# Side-chain edits in a minibinder for dihydrofolate reductase

A tryptophan in a loop of dihydrofolate reductase marked the site, which also held a pocket of phenylalanine, leucine and methionine with a basic rim. The binder was a 67-residue, three-helix design. All structures and binding changes described here were computed, and none was measured.

Target: MSITMIAAMARNQVIGIENAMPWRLPAEMAHFRRSTIDRTVLMGRKTFESLGRPLKDRRNVILTRNAEFTTEGCEIVHSLEEAIAKYMGDDQGELVIMGGAEIYSLFMPYADKLLLTEVDADLVGDAYFPSFDQNEWTLLASEPFSKDEKNAYDFQIQTYVRNKDK

Starting design: SDEEKERLRERYVAAVRRRLRRAEDDDDDDDDEELDDMLFIFLRYGQLMEGANPEDAERLLRAFLRQ

Predicted complex (target, then binder):
């Protein structure tokens, strides 16, 4: 059983916002679907509200301290320990963490793999994804994608795996 | 400020809910792939807004609302 964190973040480049644009990056959409389909996905309540409804063909889990919170189509847990106890027992299972920032920070000490999409867009703000010690991680892959008629931005998908035996 | 960012997030969530209600009202044979793509877009805008300062988060929200 392993814990994967999947996130997207912008690099410090200005987003061109003159156009009404959806975030339509077909290669990134395919990557997200491939990485999450038929798996257990876990997110905080605020991330679920931004998503709007459960993702089909995935077990949707919401972590919240609100003991009375429920929503149709989702399982609710109230702590990291509860999530680990409930979803980490499968031999071949993978728990995929979808954010937000507080949830990434909570799970970072336990994560085995990071799937990070960096988009060439300029955003200035608080630390969205927690910093991590690069000496504890191996960058297995960094796959660049150039903007074209179908992809509005340059981006790259980076795969990190945690080093064993530190 | 944190308060400004929370107000922007609430406006974004409301906009997401409105779009989902409109999708439910359409008479269609839903293509699961199209819905999956739409939810992905909502997730990504939310993530980018969370990581942005208030000025950029507002720019992102305005871009989303123009669609």
């Amino acid at each position: 059983m392993s814990i994967t964190m999947i996130a997207a973040m912008a690099r410090n480049q200005v987003i061109g916002i003159e156009n009404a644009m959806p975030w339509r990056l077909p290669a990134e959409m395919a990557h997200f679907r491939r990485s999450t389909i038929d798996r257990t996905v876990l997110m905080g309540r605020k991330t679920f509200e931004s998503l709007g409804r459960p993702l089909k063909d995935r077990r949707n889990v919401i972590l919240t301290r609100n003991a009375e919170f429920t929503t149709e189509g989702c399982e609710i847990v109230h702590s990291l320990e509860e999530a680990i106890a409930k979803y980490m027992g499968d031999d071949q299972g993978e728990l995929v963490i979808m954010g937000g920032a507080e949830i990434y920070s909570l799970f970072m000490p336990y994560a085995d793999k990071l799937l990070l999409t960096e988009v060439d867009a300029d955003l200035v703000g608080d630390a969205y994804f927690p910093s991590f010690d690069q000496n504890e991680w191996t960058l297995l892959a960094s796959e660049p994608f150039s903007k074209d008629e179908k992809n509005a931005y340059d981006f790259q998908i980076q795969t990190y795996v945690r080093n064993k035996d530190k | 400020s944190d308060e400004e960012k929370e107000r922007l997030r609430e406006r974004y969530v409301a906009a997401v809910r409105r779009r989902l209600r409109r999708a439910e009202d359409d008479d269609d044979d839903d293509d699961d792939e199209e819905l999956d793509d739409m939810l992905f877009i909502f997730l990504r805008y939310g993530q980018l807004m969370e990581g942005a300062n208030p000025e950029d988060a507002e720019r992102l929200l305005r871009a989303f609302l123009r669609q």

Each variant was compared with the baseline, the best design up to that point. Edited residues are the binder's, and their contact partners are the target's.

## 1. Positions 16 and 42

The edits were V to T at position 16 and F to L at position 42. Both original residues grazed the target's S50 and L51. Binding was predicted to be severely impaired, with no reliable placement of the binder. Such light contacts do not explain this, though either residue may have supported the binder's fold.

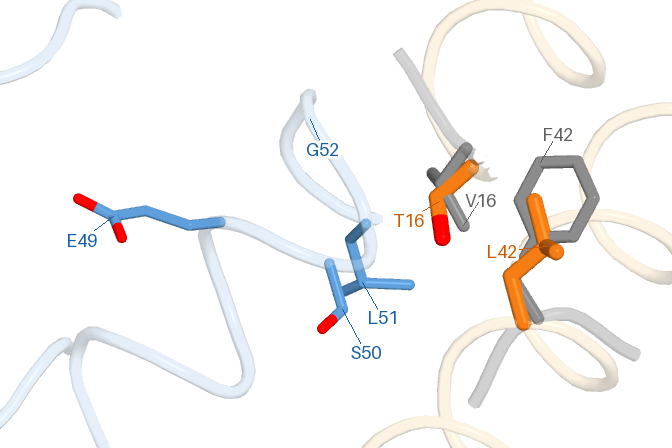
V to T at position 16 and F to L at position 42 near target residues E49 to G52, with old side chains gray, new ones orange and the target's residues blue. These views use one predicted model apiece and draw its polar contacts as dashes; the discussion ignores those that don't recur across predictions.

## 2. Positions 9 and 12

R to Q at position 9 accompanied Y to G at position 12. R9 had paired with the target's E49, and Y12 rested on S50. The variant underperformed badly in silico and had no dependable pose. Glycine may have both removed a contact and loosened the first helix.

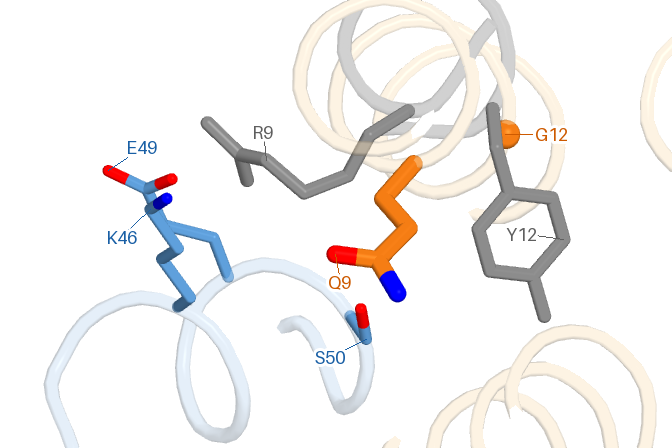
R to Q at position 9 and Y to G at position 12, overlaid on the baseline's pose beside target K46, E49 and S50.

## 3. Positions 37 and 53

This variant combined D to G at position 37, which touched the target's M29, with N to Q at position 53, which hydrogen-bonded to V124. Predicted binding was essentially unchanged, and the baseline stayed. G37 only brushed M29, while Q53 kept the backbone-to-backbone bond to V124, so neither original side chain seemed essential.

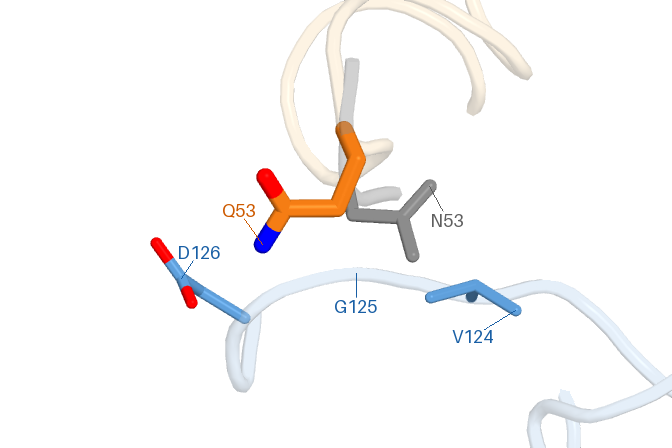
N to Q at position 53 beside target V124, G125 and D126.

## 4. Positions 42 and 52

F to R at position 42 came with A to W at position 52. F42 had skimmed the target's S50 and L51, and A52 lay against L123. The pair was predicted to impair binding sharply, and no credible complex emerged. Burying a charge or crowding the binder's loop could each be responsible.

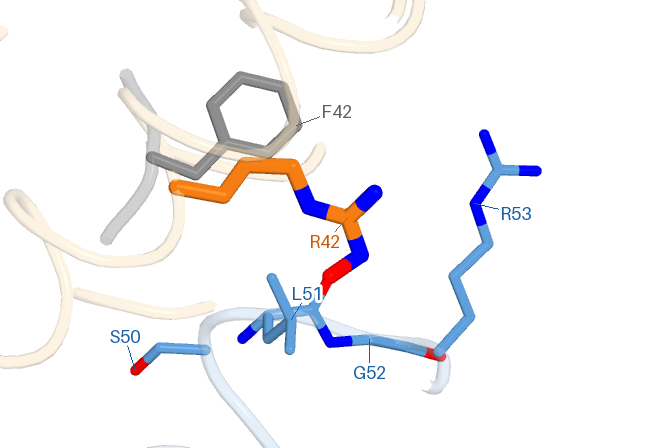
F to R at position 42 near target S50, L51, G52 and R53.

## 5. Positions 32 and 59

The edits were D to W at position 32, salt-bridged to the target's K56, and R to I at position 59, which leaned on I17. In silico the variant fell far below the baseline, its placement uncertain. Losing an acid at the basic rim was one plausible cause.

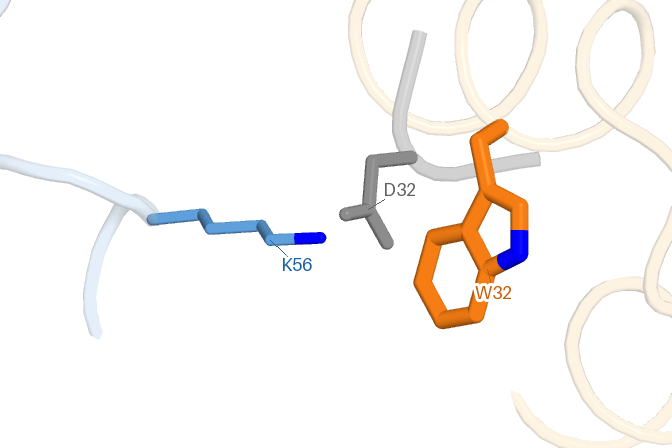
D to W at position 32 beside target K56.

## 6. Positions 52 and 59

A to L at position 52 was paired with R to A at position 59, altering the residues against the target's L123 and I17. The variant underperformed in silico. L52 only grazed V124, A59 made no lasting contact, and the binder's N53 lost its backbone bond to V124. The larger residue may have displaced the loop.

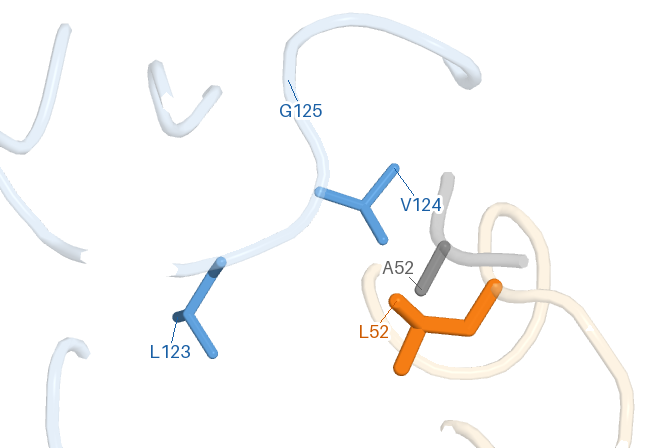
A to L at position 52 near target L123, V124 and G125.

## 7. Positions 37 and 50

D to F at position 37 joined E to V at position 50. D37 had touched the target's M29, while E50 bonded to the A101 backbone and lay against Y128. A large impairment of binding was predicted, without a trustworthy pose. Valine cannot make that side-chain bond and suits helices poorly, but neither edit was isolated.

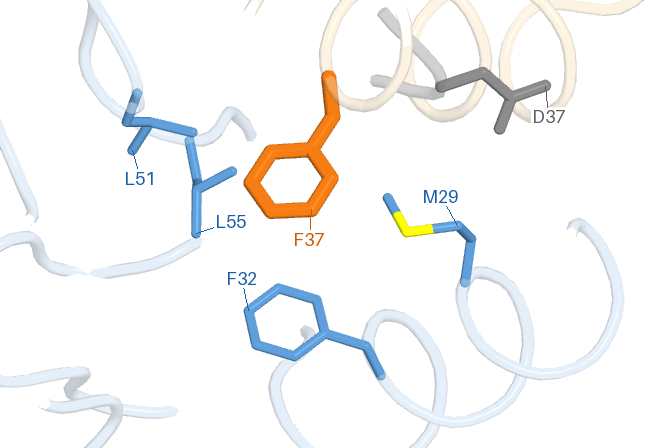
D to F at position 37 with target M29, F32, L51 and L55.

## 8. Positions 9 and 39

The edits were R to F at position 9 and L to Q at position 39. R9 had paired with the target's E49 but sat near the like charges of R45 and K46, and L39 lay against R53 and L55.

The variant outperformed in silico and became the baseline. F9 rested on K46, and Q39 hydrogen-bonded to the backbone of L51 and R53. Relieved repulsion, an amide satisfying exposed backbone, or both probably outweighed the backbone bonds that the binder's E50 and N53 lost.

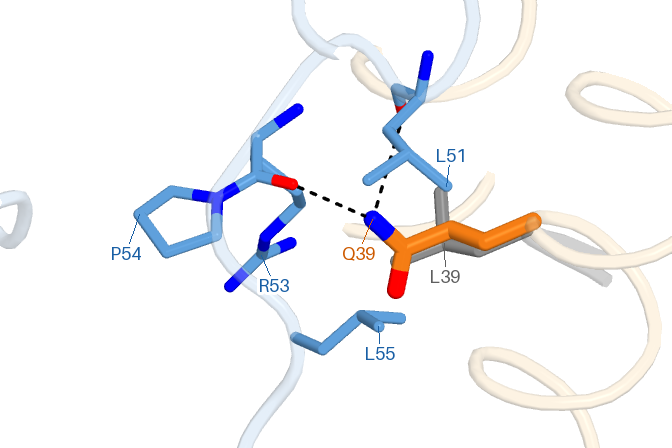
L to Q at position 39 beside target L51, R53, P54 and L55.

## 9. Positions 36 and 43

D to E at position 36 came with L to M at position 43. D36 had formed salt bridges with the target's R33 and R58, and L43 touched F32.

These edits were predicted to improve binding, and both were carried forward. E36 kept the salt bridges and reached L55, while M43 nestled among F32, T47, L51 and M98. The binder's Q47 also gained a hydrogen bond to T47. Longer, flexible side chains seemingly filled the site better, though their separate shares were unknown.

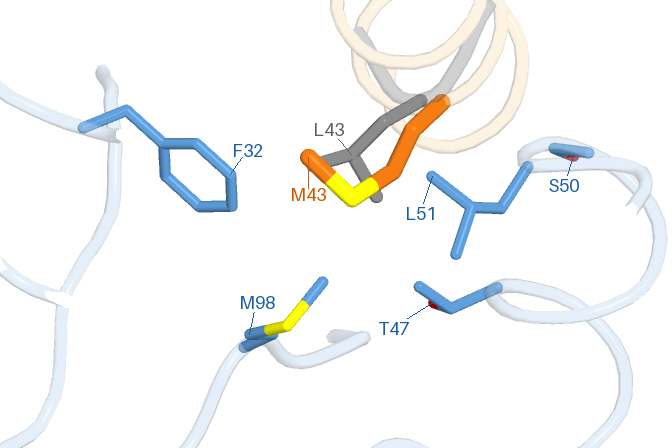
L to M at position 43 among target F32, T47, S50, L51 and M98.

## 10. Positions 9 and 36

F to Q at position 9 replaced the ring against the target's K46, and E to I at position 36 replaced the partner of R33 and R58. Binding was predicted to be impaired. Q9 hydrogen-bonded to E49 and the K46 backbone, but I36 held no stable contact, making the lost salt bridges the likelier cause.

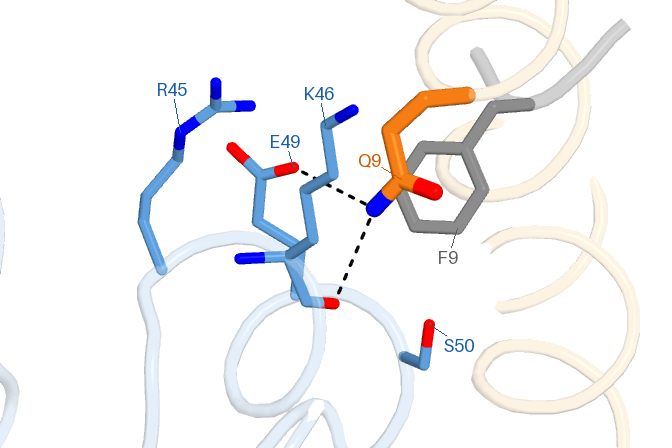
F to Q at position 9 near target R45, K46, E49 and S50.

## 11. Positions 42 and 47

The edits were F to A at position 42, lightly touching the target's S50, and Q to E at position 47, bonded to T47 and the M98 backbone. The result underperformed the baseline in silico. A42 still grazed S50, but E47 lost those bonds, probably because a carboxylate cannot donate hydrogen bonds as an amide does.

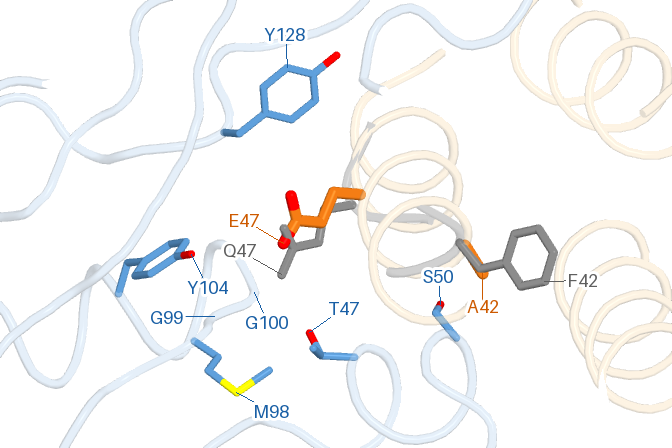
Q to E at position 47 and F to A at position 42, with target T47, S50, M98 and Y104.

## 12. Positions 13 and 36

V to I at position 13, against the target's E49, accompanied E to K at position 36, between R33 and R58. The pair was predicted to impair binding greatly. I13 kept its contact, but K36 merely brushed M29, the binder shifted, and its D32 lost the salt bridge to K56. The arginines probably repelled the lysine.

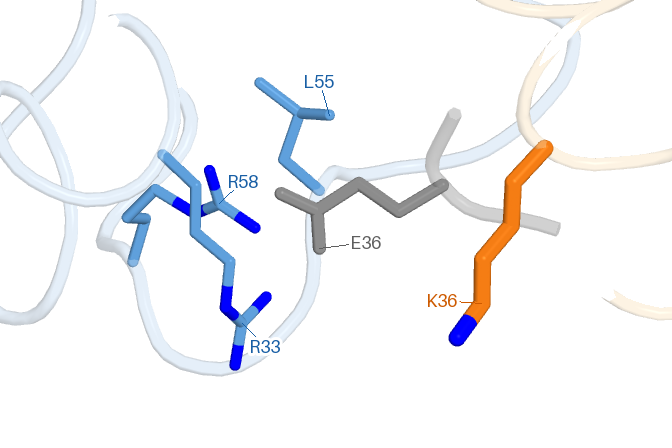
E to K at position 36 near target R33, L55 and R58.

## 13. Positions 37 and 48

D to F at position 37 was combined with L to A at position 48. D37 had contacted the target's M29 and R33, and L48 lay against W23 and Y128. The variant matched the baseline in silico and was not kept. F37 spread across R24, L25, P26 and M29, perhaps offsetting A48's near loss of contact. This tolerance cast suspicion on the position 50 edit in variant 7, albeit on an older baseline.

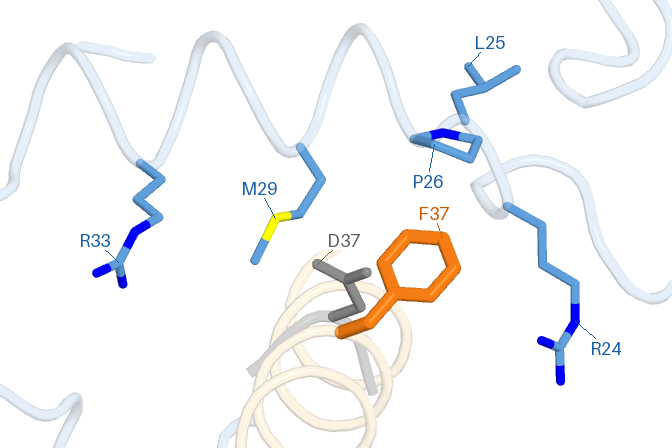
D to F at position 37 with target R24, L25, P26, M29 and R33.

## 14. Positions 21 and 62

R to D at position 21 and R to E at position 62 changed residues with no persistent target contact. Predicted binding hardly moved, so the baseline stood. D21 gained a salt bridge to the target's R53, while E62 stayed unengaged. An exposed ion pair may add little because water competes for both partners.

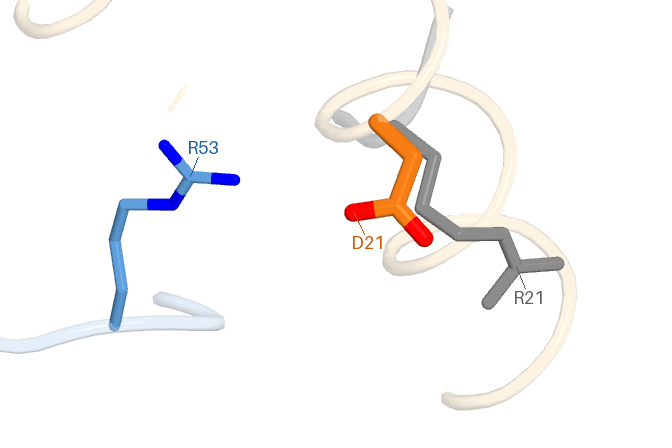
R to D at position 21 beside target R53.

## 15. Positions 42 and 48

F to A at position 42 joined L to A at position 48, trimming residues near the target's S50 and against W23 and Y128, respectively. In silico, this variant underperformed. A42 still skimmed S50, and A48 only grazed G16. Since A48 was tolerated in variant 13, losing F42 may have mattered, unless F37 had been compensating there.

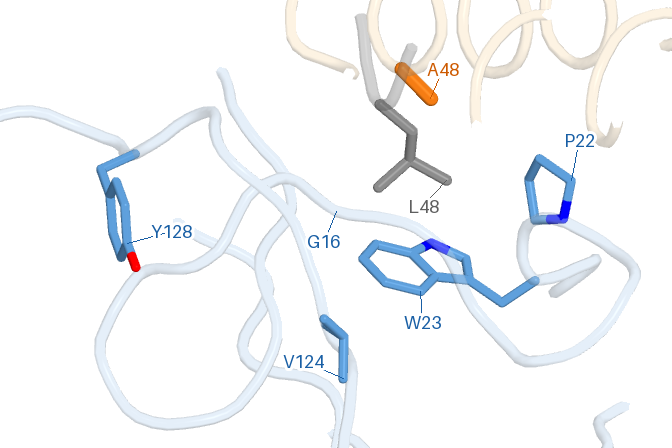
L to A at position 48 with target G16, P22, W23, V124 and Y128.

## 16. Positions 37 and 42

The edits were D to G at position 37, which contacted the target's M29 and R33, and F to E at position 42, near S50. Severely impaired binding was predicted. Both new residues made only faint contact, and the binder's E36, Q39 and R44 each lost packing. G37 had been tolerated on the earlier baseline, which pointed to position 42, where the ring perhaps braced the binder's helices.

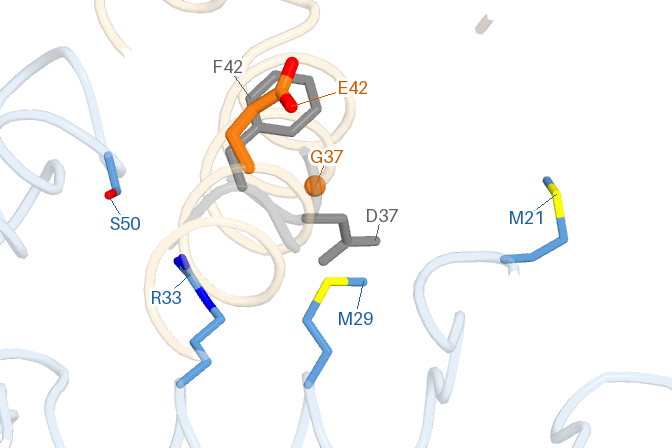
D to G at position 37 and F to E at position 42, with target M21, M29, R33 and S50.

## 17. Positions 13 and 43

V to L at position 13, against the target's E49, came with M to T at position 43, in the pocket. The variant underperformed in silico. L13 preserved its contact, whereas T43 touched T47 and L51 but lost F32 and M98. Threonine was probably too short to fill the space.

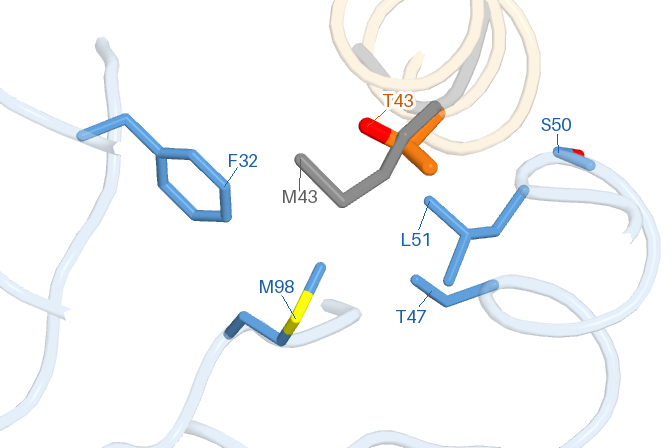
M to T at position 43 among target F32, T47, S50, L51 and M98.

## The best design and what the predictions favored

Variant 9 was the best overall, carrying F9, E36, Q39 and M43. It outperformed the starting design in silico, with a confidently modelled interface.

Final design: SDEEKERLFERYVAAVRRRLRRAEDDDDDDDDEELEDMQFIFMRYGQLMEGANPEDAERLLRAFLRQ

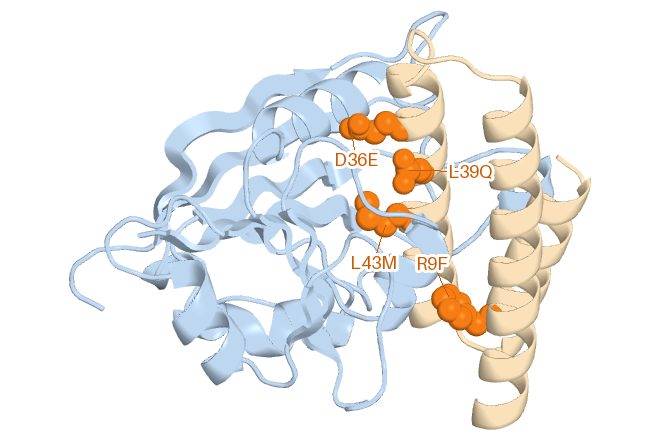
The whole final complex, with the target pale blue, the binder pale orange and side chains that differ from the start as orange spheres.

The binder's second helix carried most of the interface. Although edits always came in pairs, the predictions favored an acid at position 36 for the target's R33 and R58, and a long, flexible hydrophobe at 43 for the F32 pocket. They also favored amides at 39 and 47 for exposed target backbone, and an uncharged residue at 9 beside K46. The binder's F40 and R44, lying against F32 and W23 respectively, went untested.

Position 37 appeared permissive, and charge reversals at 21 and 62 brought no net gain. The predictions argued against a basic or hydrophobic residue at 36, a short one at 43, an acid at 47 and bulk at 52. They also favored keeping the binder's F42: it made little target contact, yet every variant that replaced it underperformed in silico.